The binder covers a surface made of the target's β-strands, several helices and a loop rich in aromatic side chains. The target is a histidine phosphatase family protein from Rhodobacterales, possibly a single domain of it.

Target sequence: MEKKQAQDLIARLSYIRPDGAYSSPYLRALDTIRPFCDSAGLDIQTDPDLAERQLKPFDLWLPFDELIHHLRLSFENWDYKMEGGEPLNDTQRRALRGLRKIAQSNFERPIVAAHGNLIATVLGAIDPDFGFEQWRAMKNPHLYALSYQQDQLRGFEDIG

Starting design, a 94-residue minibinder: MARIILAADQFPYPESDSFIERLLWAFLFQVDLNVDEYELQHADADDDGDDDDRDFETFAEVLASNLAQFLEQLADELDDDDDDDDDFDDDDFR

Structure prediction before any mutation:
């Protein structure tokens, strides 16, 4: 199944034909697009603005129900944070900053590998109803197409 | 002007209410956060001794603690299948 998902992603990206590549600095995001980028001869540029939202201190273990509780609170109030964590509004601010730099590049259709909470904050800037249920419904990988016009984020399409 | 394709790396939320699937998801989700943090702390190419060793020891201790808590919760769930055969006291109340 994992091998089939990676082959499916390469085929899908080959149809889309991205002309540039960016990623979160985390290896799990880089590795999502690296097989395609290697085959297409694209160099991947990393940007720490695209790193995942930090929900909690990394050394705190939470059982499932508590973890989900904090994730739900985050999507109900985007200023909410655990001590040592990042609120979704801060994640959104840096994500939009990183994407604006990419939108200002010479690329016409760049691909950007990133993470579930971060991407949810970007889509939530367009659709204020994009919240916890939409975040938890994301697949791995999941593709979205963002539309920019005059450096403004205009819309998105869920492309699976 | 530009159409940006976002690719989400998100460990898939469990499709069932299974305790084991939920526990495994919570463990792997949090391991990703631990690995992410360790990778950021070591993005610097300078390899200068003591801070790197302490950061790795901290990462390893957190991972071992999370694994221990995962295994403890898994063991507790498997033991919950006892039928209270040994519990003949009517007054025992929890």
């Amino acid at each position: 199944m994992e091998k089939k998902q990676a082959q499916d992603l390469i085929a899908r990206l080959s149809y889309i034909r991205p002309d540039g590549a960016y990623s979160s600095p985390y290896l799990r995001a880089l590795d999502t697009i690296r097989p395609f980028c290697d085959s297409a001869g694209l160099d991947i540029q990393t940007d720490p603005d695209l790193a995942e939202r930090q929900l909690k201190p990394f050394d705190l273990w939470l059982p499932f129900d508590e973890l989900i509780h904090h994730l739900r609170l985050s999507f109900e109030n985007w200023d909410y944070k655990m001590e040592g964590g990042e609120p979704l509004n801060d994640t959104q601010r840096r994500a939009l900053r990183g994407l604006r730099k990419i939108a200002q590049s010479n690329f016409e259709r760049p691909i950007v590998a990133a993470h579930g909470n971060l991407i949810a904050t970007v889509l939530g800037a367009i659709d204020p109803d994009f919240g916890f249920e939409q975040w938890r419904a994301m697949k791995n990988p999941h593709l979205y197409a963002l539309s920019y016009q005059q450096d403004q984020l205009r819309g998105f399409e869920d492309i699976g | 002007m530009a159409r940006i394709i976002l690719a989400a790396d998100q460990f898939p939320y469990p499709e069932s209410d299974s305790f084991i699937e939920r526990l495994l998801w919570a463990f792997l989700f949090q391991v990703d956060l631990n690995v992410d943090e360790y990778e950021l702390q070591h993005a610097d190419a300078d390899d200068d001794g003591d801070d790197d060793d302490r950061d790795f020891e901290t990462f390893a201790e957190v991972l071992a603690s999370n694994l221990a808590q995962f295994l403890e919760q898994l063991a507790d769930e498997l033991d919950d299948d006892d039928d209270d055969d040994d519990d003949f006291d009517d007054d025992d109340f929890r």

The binder's first strand pairs with the target's strands, and a loop and two helices extend the interface. All structures and outcomes here are model predictions, and experiments might show something different. Each mutant is built on the incumbent, the best design so far, and compared with it.

Y13G/E37D is predicted to be harmful. Tyr13, in the binder's loop, rests against the target's Phe64, Ile68 and Arg136, whereas glycine only grazes Arg136. The shorter acid at binder position 37 still meets the target's Phe58, so the missing ring is the likelier cause.

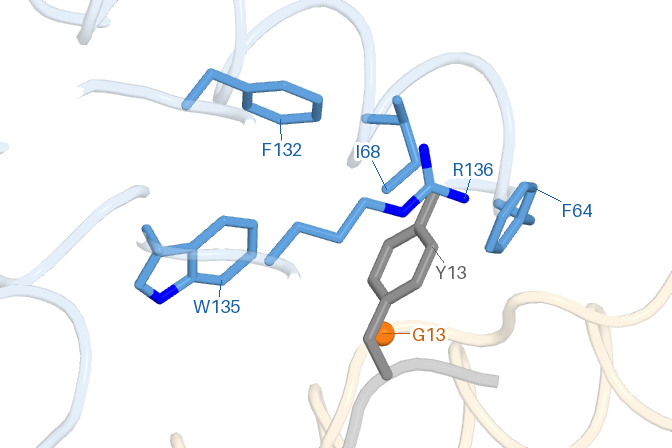
Y13G near the target's Phe64, Ile68 and Arg136, with the old side chain gray, the new one orange and target residues blue. In every panel, a dashed line is a polar contact in that particular model; the text goes by what most predictions agree on, which may be fewer bonds.

With A2R/R22K, the modelled interaction is essentially unchanged. Binder position 2 keeps its backbone pairing with the target's Tyr148, and arginine adds hydrogen bonds to the target backbone at Ala103, Ser105 and Phe107, with no net benefit. In the binder's first helix, Lys22 lies against the target's Phe64 as arginine does.

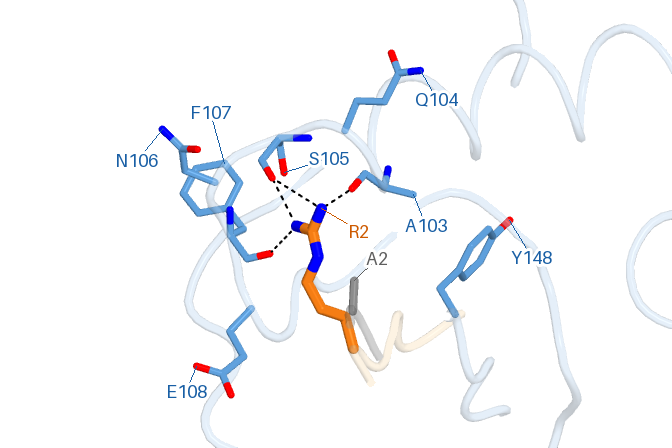
A2R with the target's Ala103, Ser105, Phe107 and Tyr148.

A8E/Y13H/N66E is predicted to bind worse. The binder's Glu8 reaches the target's Gly116, Ile119 and Asn140, where an acid may be poorly solvated. Histidine at position 13 leaves the target's Phe64 and Ile68 for Trp135 and Met138, while position 66 stays on its Trp61. The binder's Gln10 also loses a hydrogen bond to Trp135, so several explanations compete.

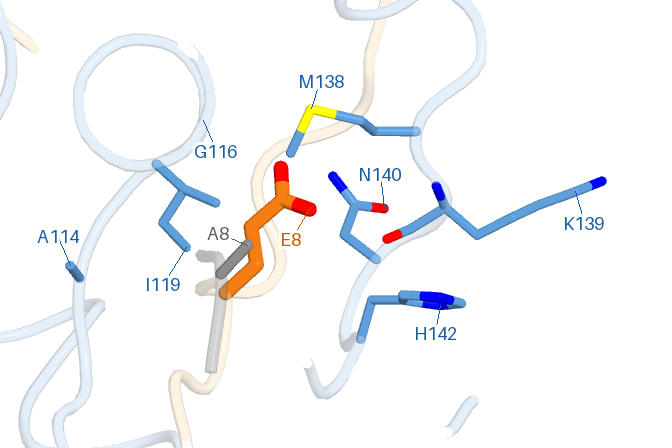
A8E among the target's Gly116, Ile119, Asn140 and His142.

The mutant R3D/I4D/L23N is predicted to be harmless. The binder's Ile4 fills a hydrophobic pocket that includes the target's Leu99, Ile102, Val112 and Leu146. Aspartate gives up most of that packing but hydrogen-bonds to the target's Tyr148. Binder positions 3 and 4 keep their backbone pairing, and Asn23 gains a hydrogen bond to the backbone of the target's Phe64. The new bonds may compensate, though the contacts do not fully explain this tolerance.

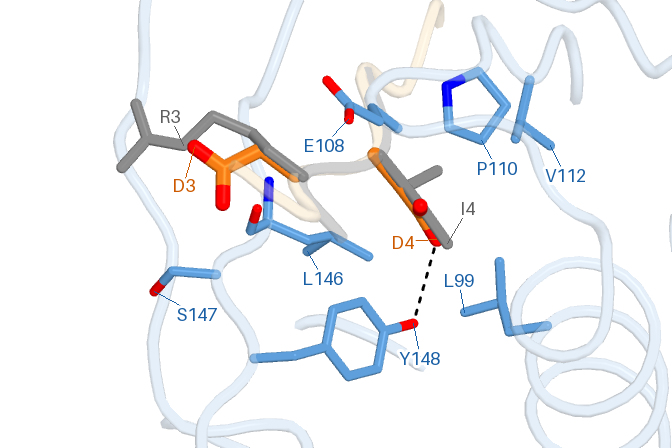
I4D and R3D with the target's Glu108, Val112, Leu146 and Tyr148.

Under I4L/R22W/E39Q, the modelled interaction gets weaker. The binder's Leu4 stays in the pocket but no longer packs against the target's Ala103, Leu146 or Tyr148, and Gln39 keeps its hold on the target's Leu27. Tryptophan at position 22 covers the target's Phe64 and Ile68, while the binder's Tyr13 and Trp25 lose Phe64. Since aspartate is tolerated at position 4, crowding by the tryptophan seems the more plausible cause.

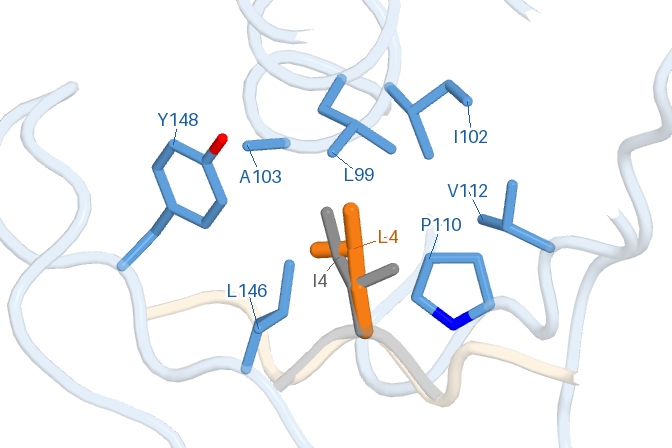
I4L among the target's Leu99, Ile102, Val112 and Leu146.

I5E/F27A is predicted to bind worse. At position 5 of the binder's strand, glutamate forms a salt bridge with the target's Arg109 but loses Ala145 and puts a charge beside its nonpolar Ile16 and Ile111. Alanine at position 27, in the first helix, gives up the phenylalanine's contact with the target's Trp61. Either swap could be costly.

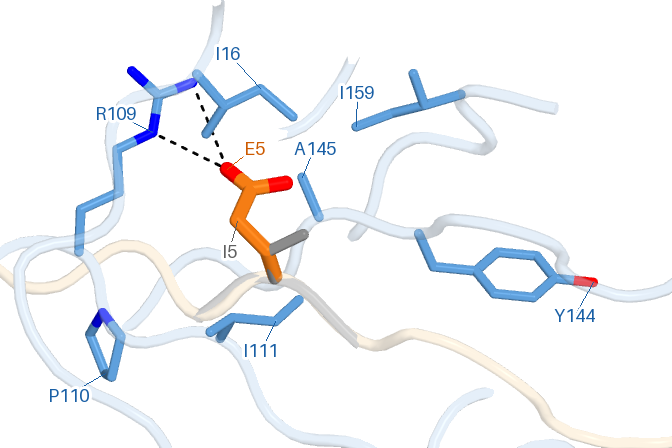
I5E beside the target's Ile16, Arg109 and Ile111.

For R22Q/F27V, the prediction is a weaker interaction. The binder's Gln22 still touches the target's Phe64, and its Val27 still touches Trp61, so the contacts alone do not explain the drop. As with F27A, a smaller side chain may cover the indole less well, although position 22 also loses its charge.

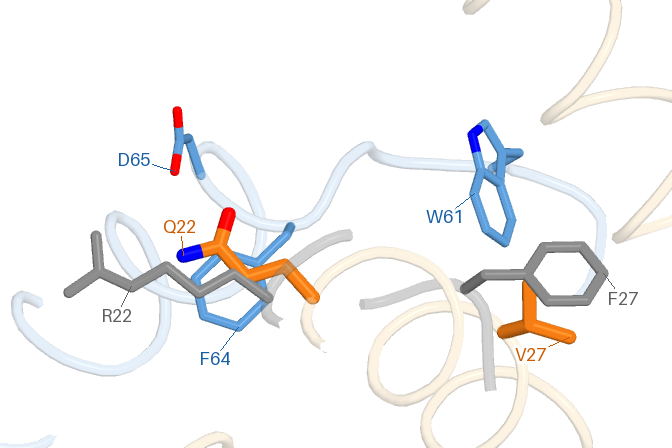
R22Q and F27V with the target's Trp61, Phe64 and Asp65.

A2N/R22K makes no appreciable difference to predicted binding. The binder's Asn2 keeps the backbone pairing with the target's Tyr148, and Lys22 again stays on Phe64. Position 2 appears to work mainly through its backbone.

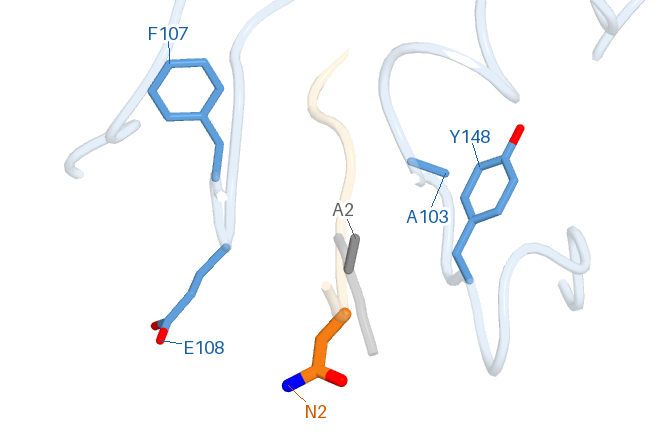
A2N near the target's Ala103, Glu108 and Tyr148.

The swaps Q10T/A26I/D32F are together predicted to be harmful. Gln10, in the binder's loop, hydrogen-bonds to the target's Trp135, whereas threonine turns to its Met138, Lys139 and Asn140. In the first helix, Ile26 extends its packing from the target's Phe64 to Trp61, Pro63 and Leu67, but Phe32 forfeits a salt bridge with the target's Arg28 and finds no lasting partner. The polar losses may outweigh the added packing.

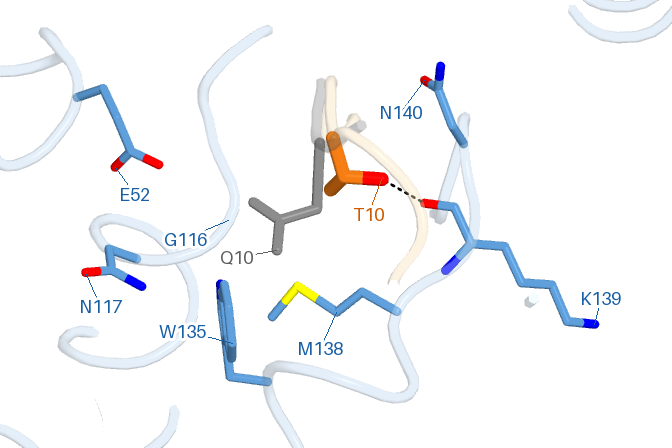
Q10T with the target's Gly116, Trp135, Met138 and Asn140.

D9E/Q69H is predicted to bind better. At the end of the binder's strand, the longer Glu9 keeps the salt bridge with the target's Arg28 and adds packing on Ala29, a hydrogen bond to His115 and a backbone bond with Gly116. In the second helix, histidine replaces glutamine against the target's Trp61. The acid's extra reach is a plausible reason, though neither swap is tested alone. This mutant becomes the incumbent, and both swaps carry forward.

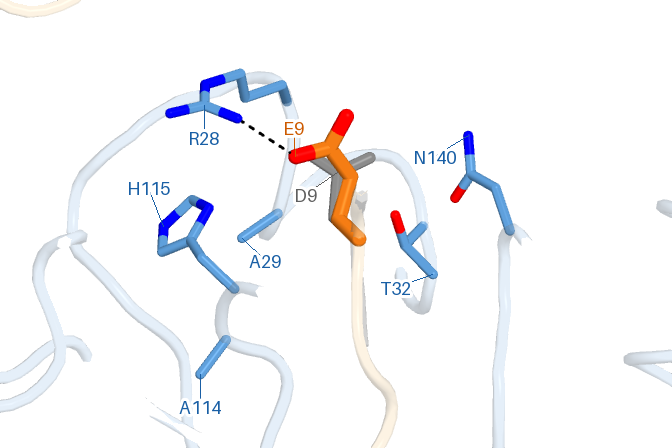
D9E with the target's Arg28, Ala29 and His115.

L6M/E37K/L40M leaves the modelled interaction about where it is. In the binder's strand, Met6 keeps leucine's contacts with the target's Val112, Ile119 and Leu146 and adds Leu99. In the first helix, Lys37 stays on the target's Phe58 and Met40 on its Tyr26. Preserved packing probably accounts for the tolerance, even with a charge reversed.

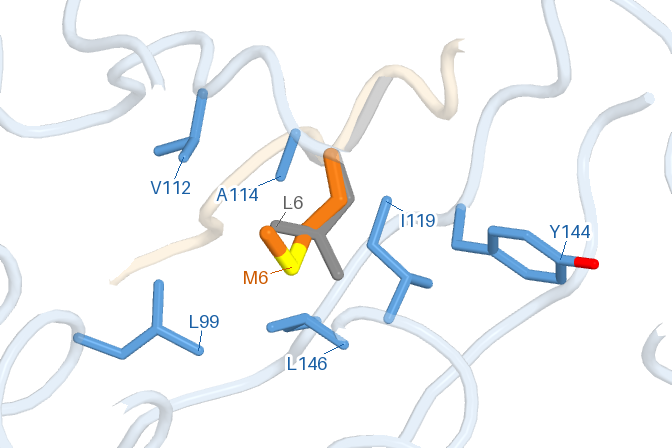
L6M among the target's Leu99, Val112, Ile119 and Leu146.

R3E/A8R is predicted to be harmless. Binder position 3 trades a salt bridge with the target's Glu157 for one with Arg109. Arginine at position 8 extends along the target's His115, Gly116, Ile119 and Asn140 and hydrogen-bonds to the Met138 backbone. However, the binder's Glu9 loses packing on the target's Arg28, and its Gln10 on Gly116 and Trp135, so gains and losses may cancel.

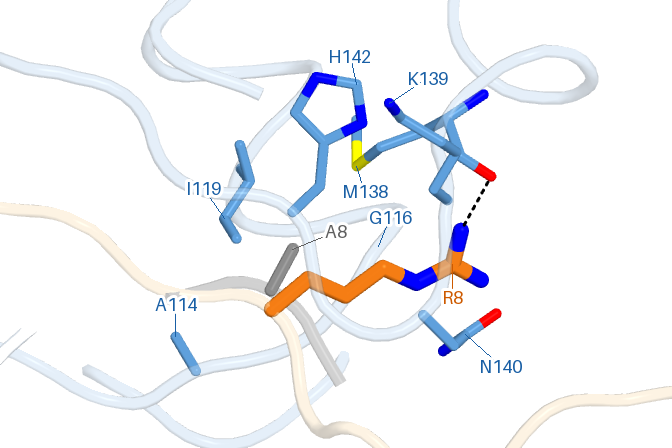
A8R among the target's Gly116, Ile119, Met138 and Asn140.

The modelled interaction weakens with E9S/R22K. The binder's Ser9 hydrogen-bonds to the target's Thr32 and Arg28 backbone, but loses the Arg28 salt bridge and the His115 bond. Lys22 lacks the salt bridge that arginine makes to the target's Asp65 in the incumbent. Because R22K appears in earlier harmless mutants, losing the acid is the likelier cause.

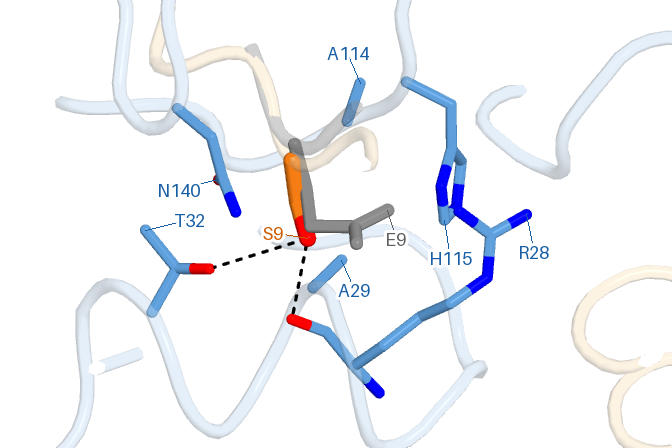
E9S with the target's Arg28, Thr32 and His115.

Q30M/D36F is predicted to bind far worse. Gln30, in the binder's first helix, hydrogen-bonds to the target's Lys56 and Leu62 backbone. Methionine packs in the same area but makes neither bond. At binder position 36, phenylalanine loses the aspartate's salt bridge with the target's Arg28 and its contact with Tyr26. Two polar anchors go at once, which likely explains the large drop.

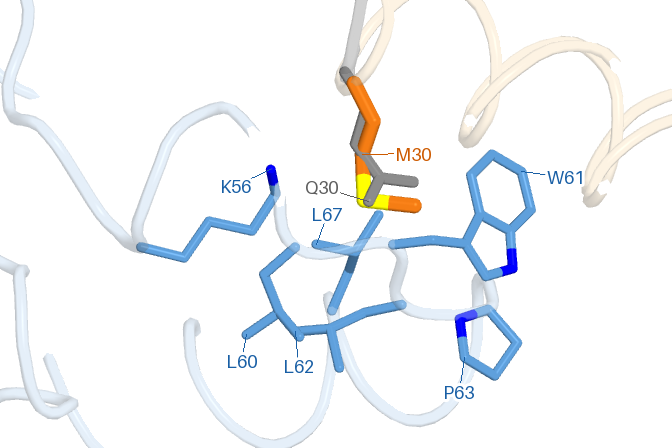
Q30M with the target's Lys56, Leu60, Trp61 and Leu62.

R22K/Q30N/L40R is predicted to be helpful. The binder's shorter Asn30 keeps the hydrogen bonds to the target's Lys56 and Leu62 and gives up packing on Lys56 and Leu67, while the binder's Trp25 regains Leu67. Lys22 stays on the target's Phe64 without the Asp65 salt bridge, and the binder's Arg40 only brushes the target's Tyr26. The helix may seat better, but the contacts do not clearly explain the gain. All three swaps are kept.

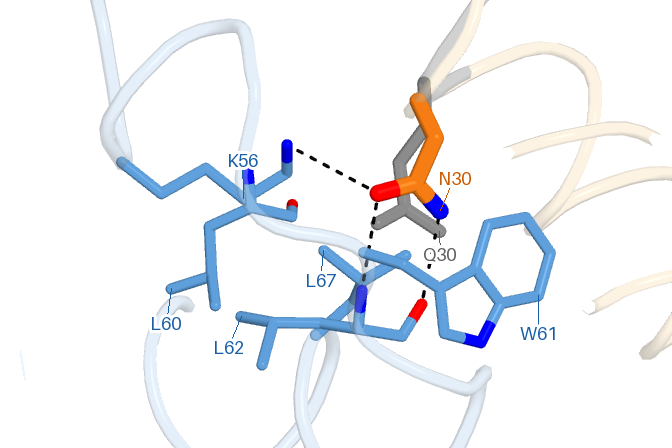
Q30N with the target's Lys56, Trp61, Leu62 and Leu67.

The best design overall is this last incumbent, D9E/R22K/Q30N/L40R/Q69H. It is predicted to bind far better than the start, and its interface is modelled with confidence.

Final sequence: MARIILAAEQFPYPESDSFIEKLLWAFLFNVDLNVDEYERQHADADDDGDDDDRDFETFAEVLASNLAHFLEQLADELDDDDDDDDDFDDDDFR

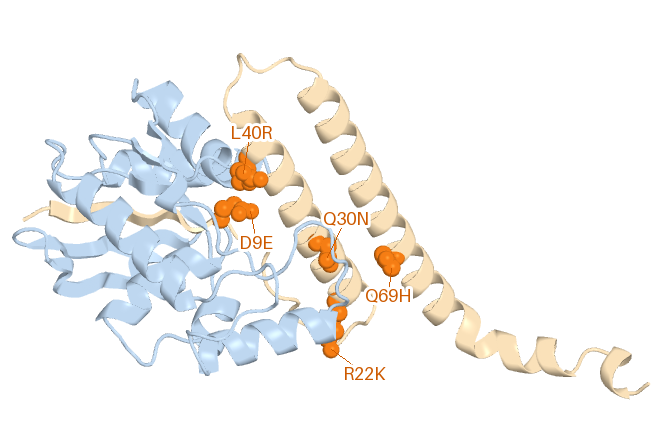
The whole final complex, with the target pale blue, the binder pale orange and side chains that differ from the start as orange spheres.

The predictions favor a binder that pairs its backbone with the target's strands from position 2 to 9, with nonpolar side chains at 5 and 6 and more latitude at 2 to 4. They favor acids at binder positions 9, 32 and 36 around the target's Arg28, with glutamate at 9 also reaching His115. Binder positions 10 and 30 suit amides, with glutamine at 10 bonding to the target's Trp135 and asparagine at 30 to its Lys56 and Leu62. Aromatic rings are favored at binder positions 13 and 27, against the target's Phe64 and Trp61 respectively, along with lysine or arginine at 22.

The swaps to avoid, each seen only alongside others, are those that shrink these rings, remove the acids facing the target's Arg28, replace the amide at 30 with a nonpolar chain, or put an acid at binder position 5 or 8. Extra contacts alone do not reliably improve predicted binding.